The target is UPF0235 protein EYC69_13265 from Bacteroidota, shown here as a sequence that may be only one domain of it: MTLFVRIKPNQRLDLIERVNNEWQIRLKAPAVDGKANDHLLTFLSQVLNLPKAAILIKRGHSSRMKYLEINATTDYVLGKLEALVNE
The binder is a nanobody of 122 residues, and the starting design reads: QVQLVESGGGLVQAGASLRLSCAASGSFSGDGRIIFGWYRQAPGKQRELVAAINDNDGSTNYADSVKGRFTISRDRAKNMVYLQMNSLKPEDTAVYYCNFQLRSRGSYQLSWGQGTQVTVSS

Predicted structure:
Amino acid sequence: MTLFVRIKPNQRLDLIERVNNEWQIRLKAPAVDGKANDHLLTFLSQVLNLPKAAILIKRGHSSRMKYLEINATTDYVLGKLEALVNE
Amino acid sequence: QVQLVESGGGLVQAGASLRLSCAASGSFSGDGRIIFGWYRQAPGKQRELVAAINDNDGSTNYADSVKGRFTISRDRAKNMVYLQMNSLKPEDTAVYYCNFQLRSRGSYQLSWGQGTQVTVSS
């Protein structure tokens, strides 16, 4: 499935949130190329309980707006994320 | 921000007891559900839940493999989370990680400690 996310690097915490029908992810990692992207994949791997290799940046490697290809069903990914943010 | 620092790991013999400590520092702001947990990772295996405690109501949850042997506890005054491990087995050998989760309306925060090694010899 494809997931669209907005990234905020240089934050004090690792957090995923739903903002105006967008998924936004705050990361402690610096905005330096590669570090924020690697931290993003590690964070989502832990949040979704998926192997890190199942999550790929398809577009937006140098952009705050990223399209992610995730090797899992839409129901699994969105169901997991919505359950985490709606408790 | 939340920082988690584990301590109390070591090498022990099977049947022994060990107590892990997690010092939790920083701000726990929000009206959400706070969960502290202990996870472990043995070489070549995925990280697995050991025990969790809901900081709001004190309810606990344990992996089946540790029920009756391990006890998670919370000291809010000292900002500590403990894991009492009794009747240790070689199968309990792993790196143990302290974990913090905050589930709020519209957001989910996840933090980990750096881990402490527990080795149980036969």

All structures here are computed, and every effect described is the judgement of a structure prediction model on the interface, not a measurement. Residues are numbered sequentially along each chain.

The site on the target combines an exposed strand (L15 to R18), the loop before it (N10 to D14), a helical patch (F43, Q46, V47), and the chain end around L84, V85 and E87. It is largely nonpolar, with charged residues at its edges. In the starting design, the binder's CDR3 lies along the target strand. The backbones of G106, Y108 and L110 hydrogen-bond to those of R18 and V85, I16, and D14 respectively. Y108 also packs against I16, V47 and L84, while Q109 covers L13 and L15. At the edge, binder residues R33 and R103 form salt bridges with target E87.

## R33K and L110F

The first variant carries R to K at position 33 in CDR1 and L to F at position 110 in CDR3. R33 pairs with E87 of the target, and L110 shares a backbone hydrogen bond with D14. The variant scores far below the starting design, which remains the best design so far. The model no longer settles on a confident binding arrangement. Lysine keeps the positive charge, so the larger aromatic ring at 110 may be the harder change to fit, though the pair cannot be separated here.

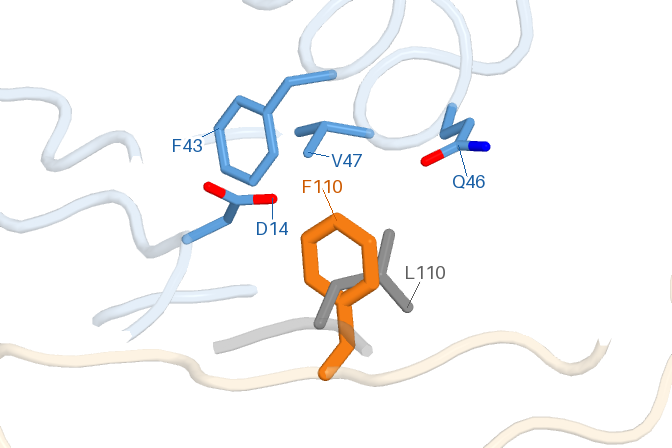
L110F on the binder, old side chain in gray and new one in orange, near target residues D14, F43, Q46 and V47 in blue. Here and below, any dashes link polar atoms that lie close in one sampled model; the description keeps to bonds found in a majority of the models.

## R103S and R105L

Here two CDR3 arginines change: R to S at position 103 and R to L at position 105. R103 packs against E87 and forms a salt bridge with it, whereas R105 only grazes V85. This variant is expected to be a much weaker binder, and the best design so far is unchanged. No reliable pose is predicted. Losing positive charge near the acidic E87 is a plausible cause, with R103 the more obvious loss.

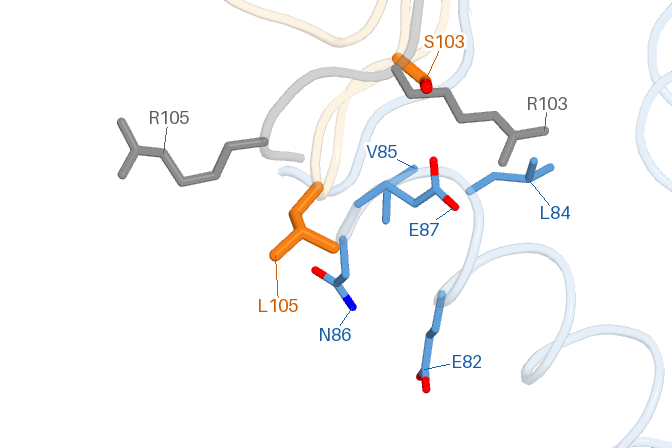
R103S and R105L, laid onto the earlier design's pose, near target residues E82, L84, V85, N86 and E87.

## Y108T and L110Y

This variant combines Y to T at position 108 with L to Y at position 110. Y108 packs on I16, V47 and L84 and pairs with I16 through its backbone; L110 pairs with D14 in the same way. Together the mutations are predicted to be strongly deleterious, so the starting design is kept. The predicted complex loses its definition. Threonine is much smaller than tyrosine and has no aromatic ring, so it probably leaves the nonpolar surface poorly covered.

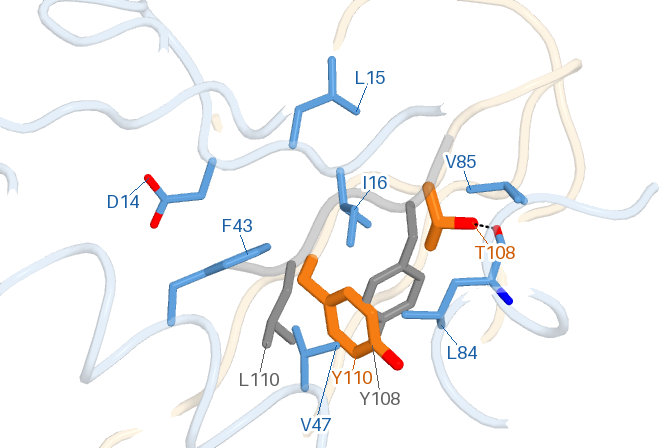
Y108T and L110Y near target residues D14, L15, I16, F43, V47, L84 and V85.

## R33K and Q109A

R to K at position 33 returns, now beside Q to A at position 109. R33 holds its salt bridge with E87, and Q109 packs on L13 and L15. The variant scores far above its parent and becomes the best design so far. K33 makes no steady contact, but A109 still packs on both leucines. Elsewhere, the Q1 side chain gains hydrogen bonds to the backbones of Q11 and K28, while R103 loses its packing on E87. A small nonpolar residue may suit the two leucines better than a polar amide, although the separate contributions are unknown.

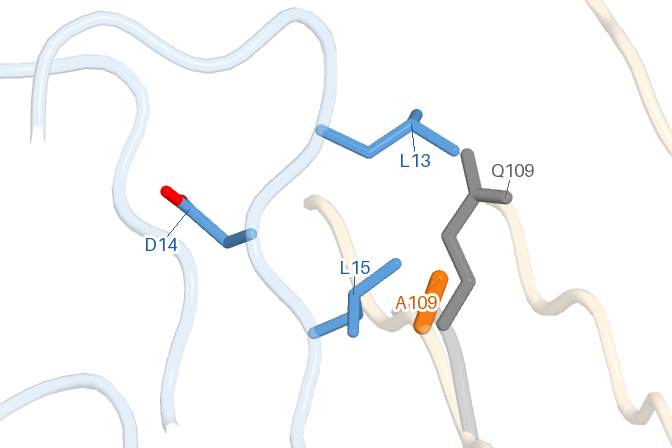
Q109A near target residues L13, D14 and L15.

## R105F and L110N

The next variant has R to F at position 105 and L to N at position 110. R105 barely reaches V85. L110 pairs with the backbone of D14 and, in the current best, also packs on Q46 and V47. Binding is predicted to weaken greatly, and the mutations are not carried forward. N110 keeps the backbone bond but loses the packing, and F105 still only brushes V85. New contacts from R103 to L84 and E87, and from S107 to L15, do not compensate. A polar side chain is probably a poor match for V47.

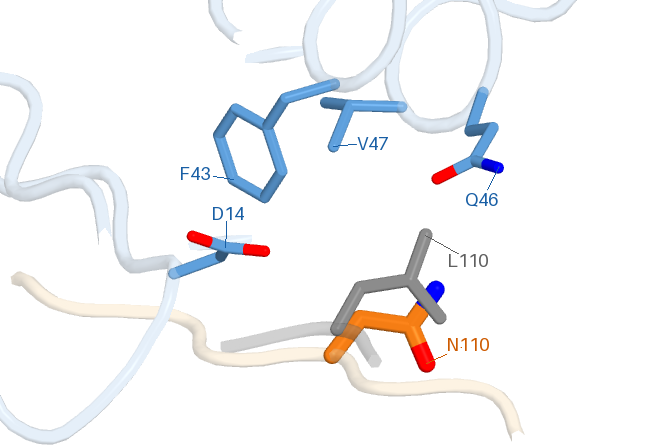
L110N near target residues D14, F43, Q46 and V47.

## G106Y and S111R

In this variant G becomes Y at position 106 and S becomes R at position 111. G106 shares backbone hydrogen bonds with R18 and V85, and S111 lies at the margin, just touching K28. The result is a far lower score, leaving the best design so far in place. No dependable pose emerges. Tyrosine adds considerable bulk where glycine has no side chain, which may disturb the close backbone pairing; arginine near K28 could add charge repulsion.

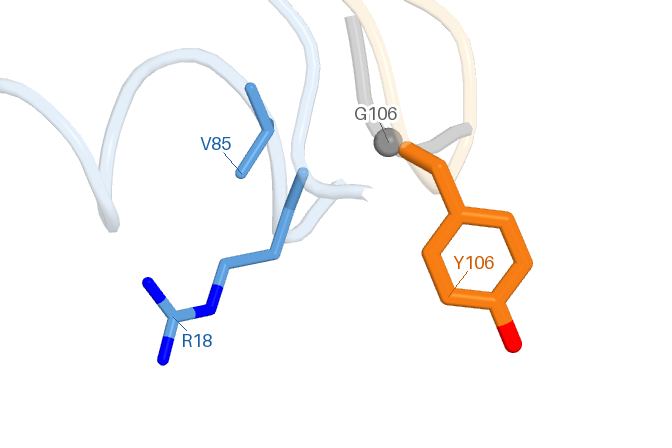
G106Y near target residues R18 and V85.

## S27Q and L110F

L to F at position 110 is tried again, this time with S to Q at position 27 in CDR1. The backbone of S27 hydrogen-bonds to R12, and L110 pairs with D14 while packing on Q46 and V47. The variant is expected to be a much weaker binder than the best design so far, which stands. Yet both backbone bonds persist, and F110 even adds packing on F43. Q1 loses its bond to K28 and W112 its packing on Q46, but these shifts do not clearly explain so large a drop.

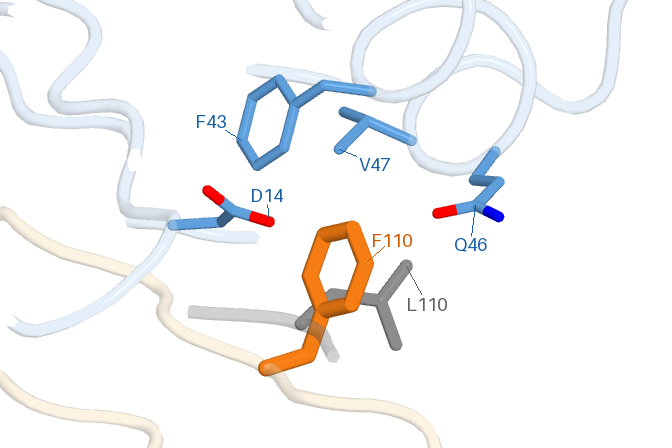
L110F near target residues D14, F43, Q46 and V47.

## D31L and S104R

This variant pairs D to L at position 31 in CDR1 with S to R at position 104 in CDR3. D31 has no steady contact with the target, and S104 barely meets V85. The two mutations are predicted to be beneficial together, and both are carried forward. The listed contacts hardly change, so they do not account for the gain. One possibility is that the positive charge of R104 is favorable in the neighborhood of acidic E87.

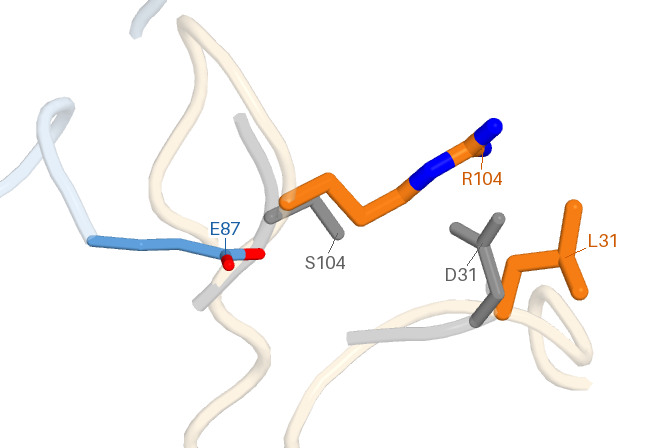
S104R and D31L, with target residue E87 drawn.

## L102I and R105E

Two CDR3 residues change: L to I at position 102 and R to E at position 105. L102 lightly touches L13, and R105 lightly touches V85 and E87. This variant scores above its parent and replaces it as the best design so far. I102 now packs on L13, while E105 keeps only a slight contact with V85; Y108 no longer packs on I16. The firmer nonpolar contact at L13 may help. The charge reversal near E87 has no obvious benefit, and its own effect remains unresolved.

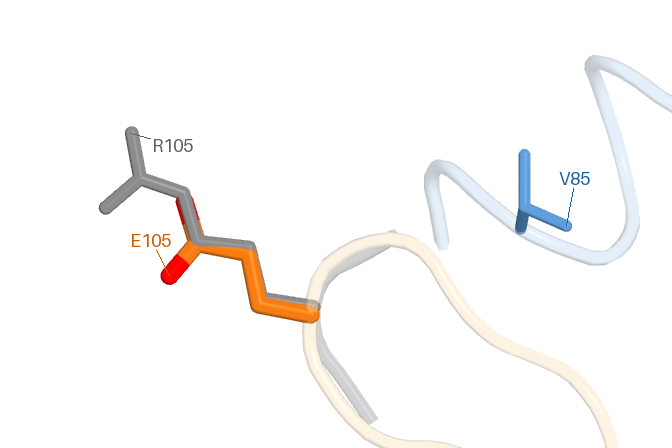
R105E near target residue V85.

## I102L and A109W

Here I reverts to L at position 102, and A becomes W at position 109. I102 packs on L13, and A109 packs on L15. The combination is predicted to be severely deleterious, so I102 and A109 are retained. The model offers no trustworthy arrangement. Since leucine occupied position 102 in an earlier best design, the bulk of tryptophan at 109 is the likelier problem.

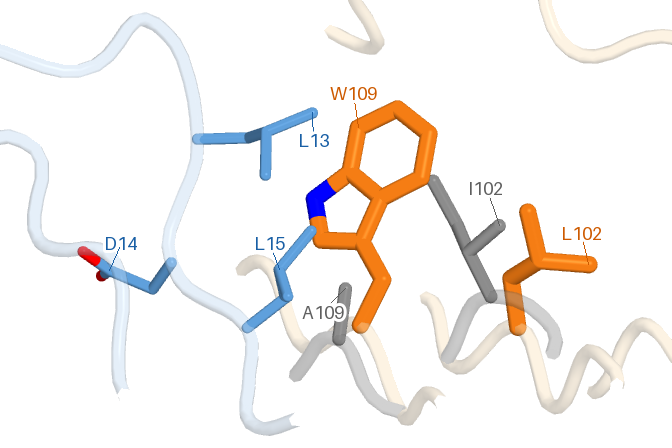
A109W and I102L near target residues L13, D14 and L15.

## S27G and I102S

The mutations are S to G at position 27 and I to S at position 102. The backbone of S27 hydrogen-bonds to R12, and I102 packs on L13. The variant scores below the best design so far, which is kept. G27 only skims R12, S102 has no steady contact, and F100 also loses its packing on L13. Q1 gains packing on R12. Small, polar serine probably cannot replace the nonpolar contact that isoleucine makes.

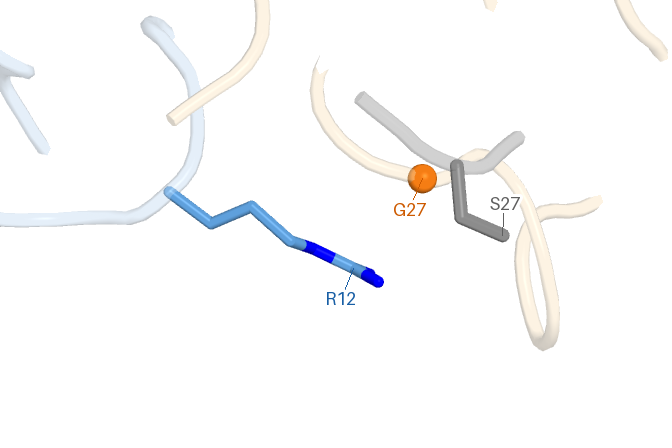
S27G near target residue R12.

## I102Y and S107W

This variant introduces two aromatic residues, I to Y at position 102 and S to W at position 107. I102 packs on L13, and S107 packs on E17. Predicted binding falls sharply, and neither mutation is kept. Contacts nevertheless increase: Y102 stays on L13, W107 reaches L13, L15 and E17, and Y108 regains I16. Contact alone therefore does not explain the result; the cost of accommodating two bulky side chains is one possibility.

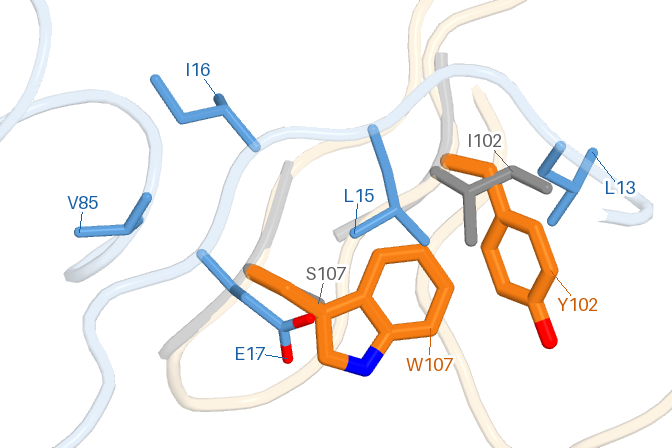
S107W and I102Y near target residues L13, L15, I16, E17 and V85.

## F100W and S111D

F to W at position 100 joins S to D at position 111. F100 packs on L13, and S111 barely touches K28. The variant is expected to be a weaker binder, and the best design so far does not change. W100 still packs on L13. D111 forms a salt bridge with K28 but also sits near D14, whose like charge may offset the benefit.

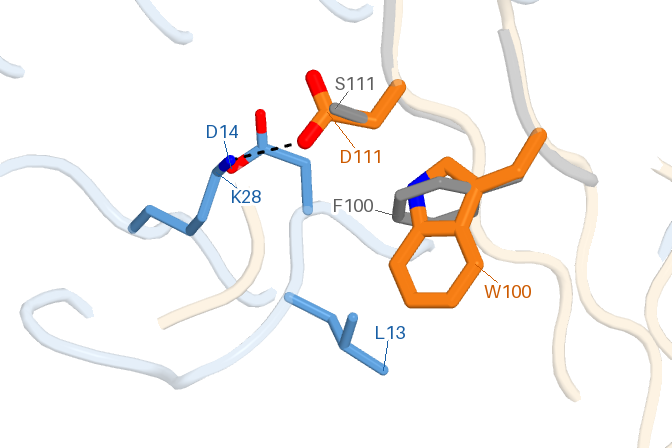
S111D and F100W near target residues L13, D14 and K28.

## F28Y and R103A

This variant makes F to Y at position 28 in CDR1 and R to A at position 103 in CDR3. F28 scarcely touches R12, whereas R103 packs on E87. Together they are predicted to weaken binding, so neither is adopted. Y28 has no steady contact, and A103 still packs on E87. Alanine lacks the positive charge that suits this acidic residue, which may account for part of the loss.

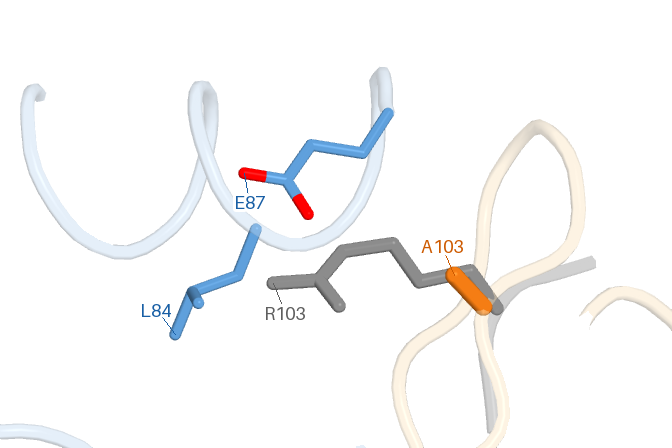
R103A near target residues L84 and E87.

## L31S and L110I

The pair is L to S at position 31 and L to I at position 110. L31 makes marginal contact with R12 and L13; L110 pairs with D14 and packs on Q46 and V47. The variant scores far below the best design so far, which is retained. I110 loses all of those contacts and packs on F43 instead, while S31 touches nothing steadily. Q1 and W112 lose contacts as well. Isoleucine is as nonpolar as leucine, so its different shape may matter here.

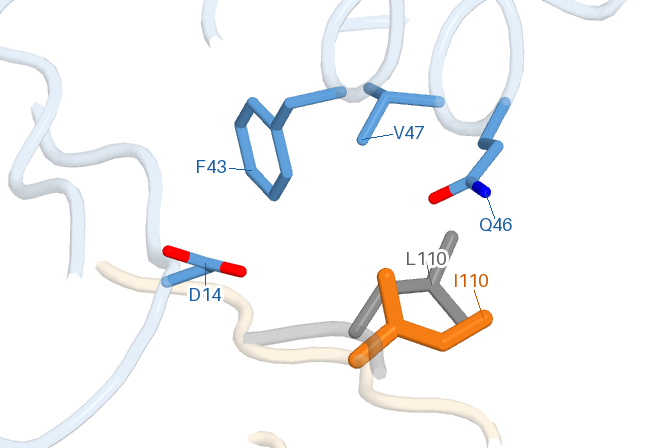
L110I near target residues D14, F43, Q46 and V47.

## S107Y and L110D

Now S becomes Y at position 107 and L becomes D at position 110. S107 packs on E17, and L110 combines its backbone bond to D14 with packing on Q46 and V47. Binding is predicted to be much weaker, and the parent remains the best design so far. The interface is no longer confidently placed. An acidic side chain at 110 is probably unfavorable beside nonpolar V47 and close to acidic D14.

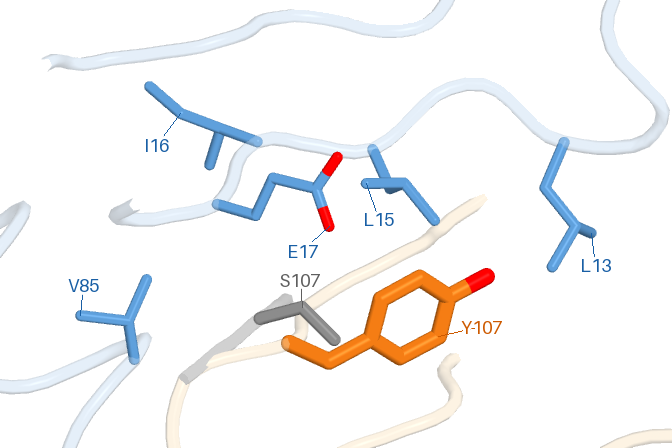
S107Y, laid onto the earlier design's pose, near target residues L13, L15, I16, E17 and V85.

## F100Y and Y108L

This variant has F to Y at position 100 and Y to L at position 108. F100 packs on L13; Y108 pairs with I16 and packs on V47 and L84. The mutations are predicted to be strongly deleterious in combination, and the best design so far stays. Y100 still covers L13, and L108 keeps both its backbone bond and L84 but loses V47. Leucine is nonpolar but smaller than tyrosine and not aromatic, so it may fill this part of the site less well.

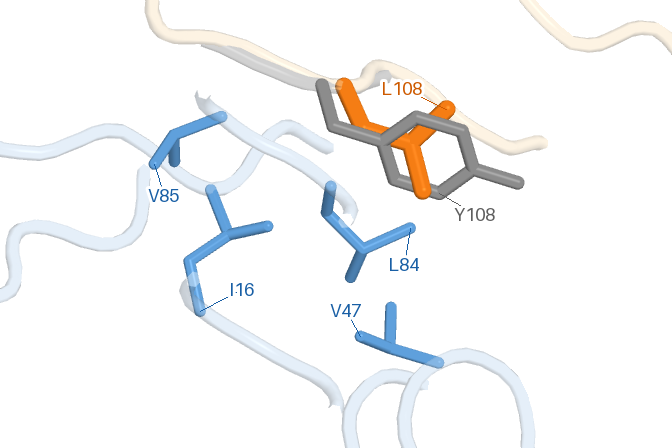
Y108L near target residues I16, V47, L84 and V85.

## Y108P and L110D

L to D at position 110 appears again, with Y to P at position 108. Y108 pairs with I16 and packs on V47 and L84, while L110 pairs with D14 and packs on Q46 and V47. The variant scores far below its parent and is not carried forward. No confident complex is predicted. Proline is generally a poor fit for strand pairing, and aspartate again places a charge by V47, so either mutation could contribute.

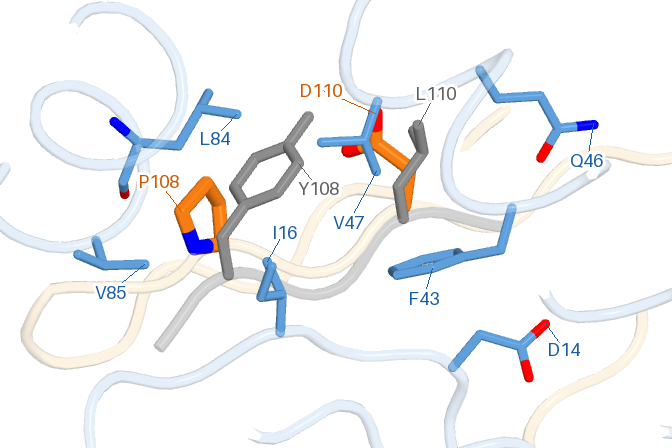
Y108P and L110D, laid onto the earlier design's pose, near target residues D14, I16, F43, Q46, V47, L84 and V85.

## What this target wants from a binder

The best design overall is the L102I and R105E variant, which also carries R33K, Q109A, D31L and S104R. It is predicted to bind far more strongly than the starting design: QVQLVESGGGLVQAGASLRLSCAASGSFSGLGKIIFGWYRQAPGKQRELVAAINDNDGSTNYADSVKGRFTISRDRAKNMVYLQMNSLKPEDTAVYYCNFQIRREGSYALSWGQGTQVTVSS

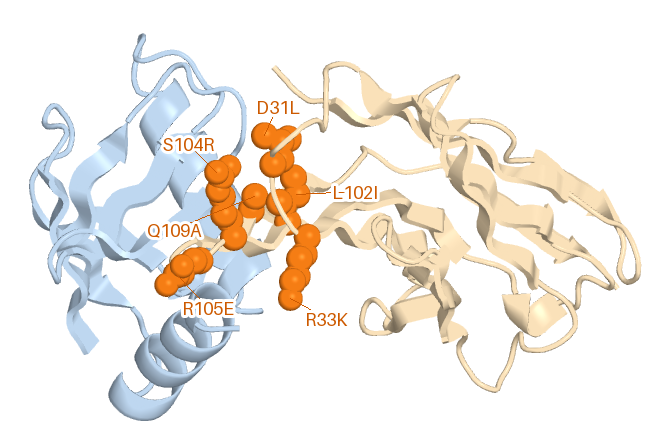
The whole final complex, with the target in pale blue, the binder in pale orange, and the side chains that differ from the start as orange spheres.

The predictions favor a CDR3 that pairs along the target strand and covers its nonpolar residues. Position 110 gives the most consistent signal: leucine, packed on Q46 and V47, is preferred, and every variant replacing it with an aromatic, polar, acidic or branched residue scores far lower. Each also carries a second mutation, so the pattern is strong but not isolated. At 108, tyrosine is favored for I16, V47 and L84; threonine, leucine and proline all appear only in much weaker predicted binders.

Next to L13 and L15, small or moderately sized nonpolar side chains look best: alanine at 109 and isoleucine at 102, with phenylalanine at 100 also on L13. Tryptophan at 109 and serine or tyrosine at 102 are best avoided, as, more tentatively, are bulky aromatics at 107. Glycine at 106 seems worth keeping where the backbones meet.

Near E87, the predictions favor keeping arginine at 103, and arginine at 104 may help. Charge is not a complete guide, however, since glutamate at 105 is part of the best design. At 111, next to K28 and D14, neither arginine nor aspartate appears in an improved variant, so serine is the safer choice. More contacts do not guarantee a better prediction; the side chains must also fit the strand pairing.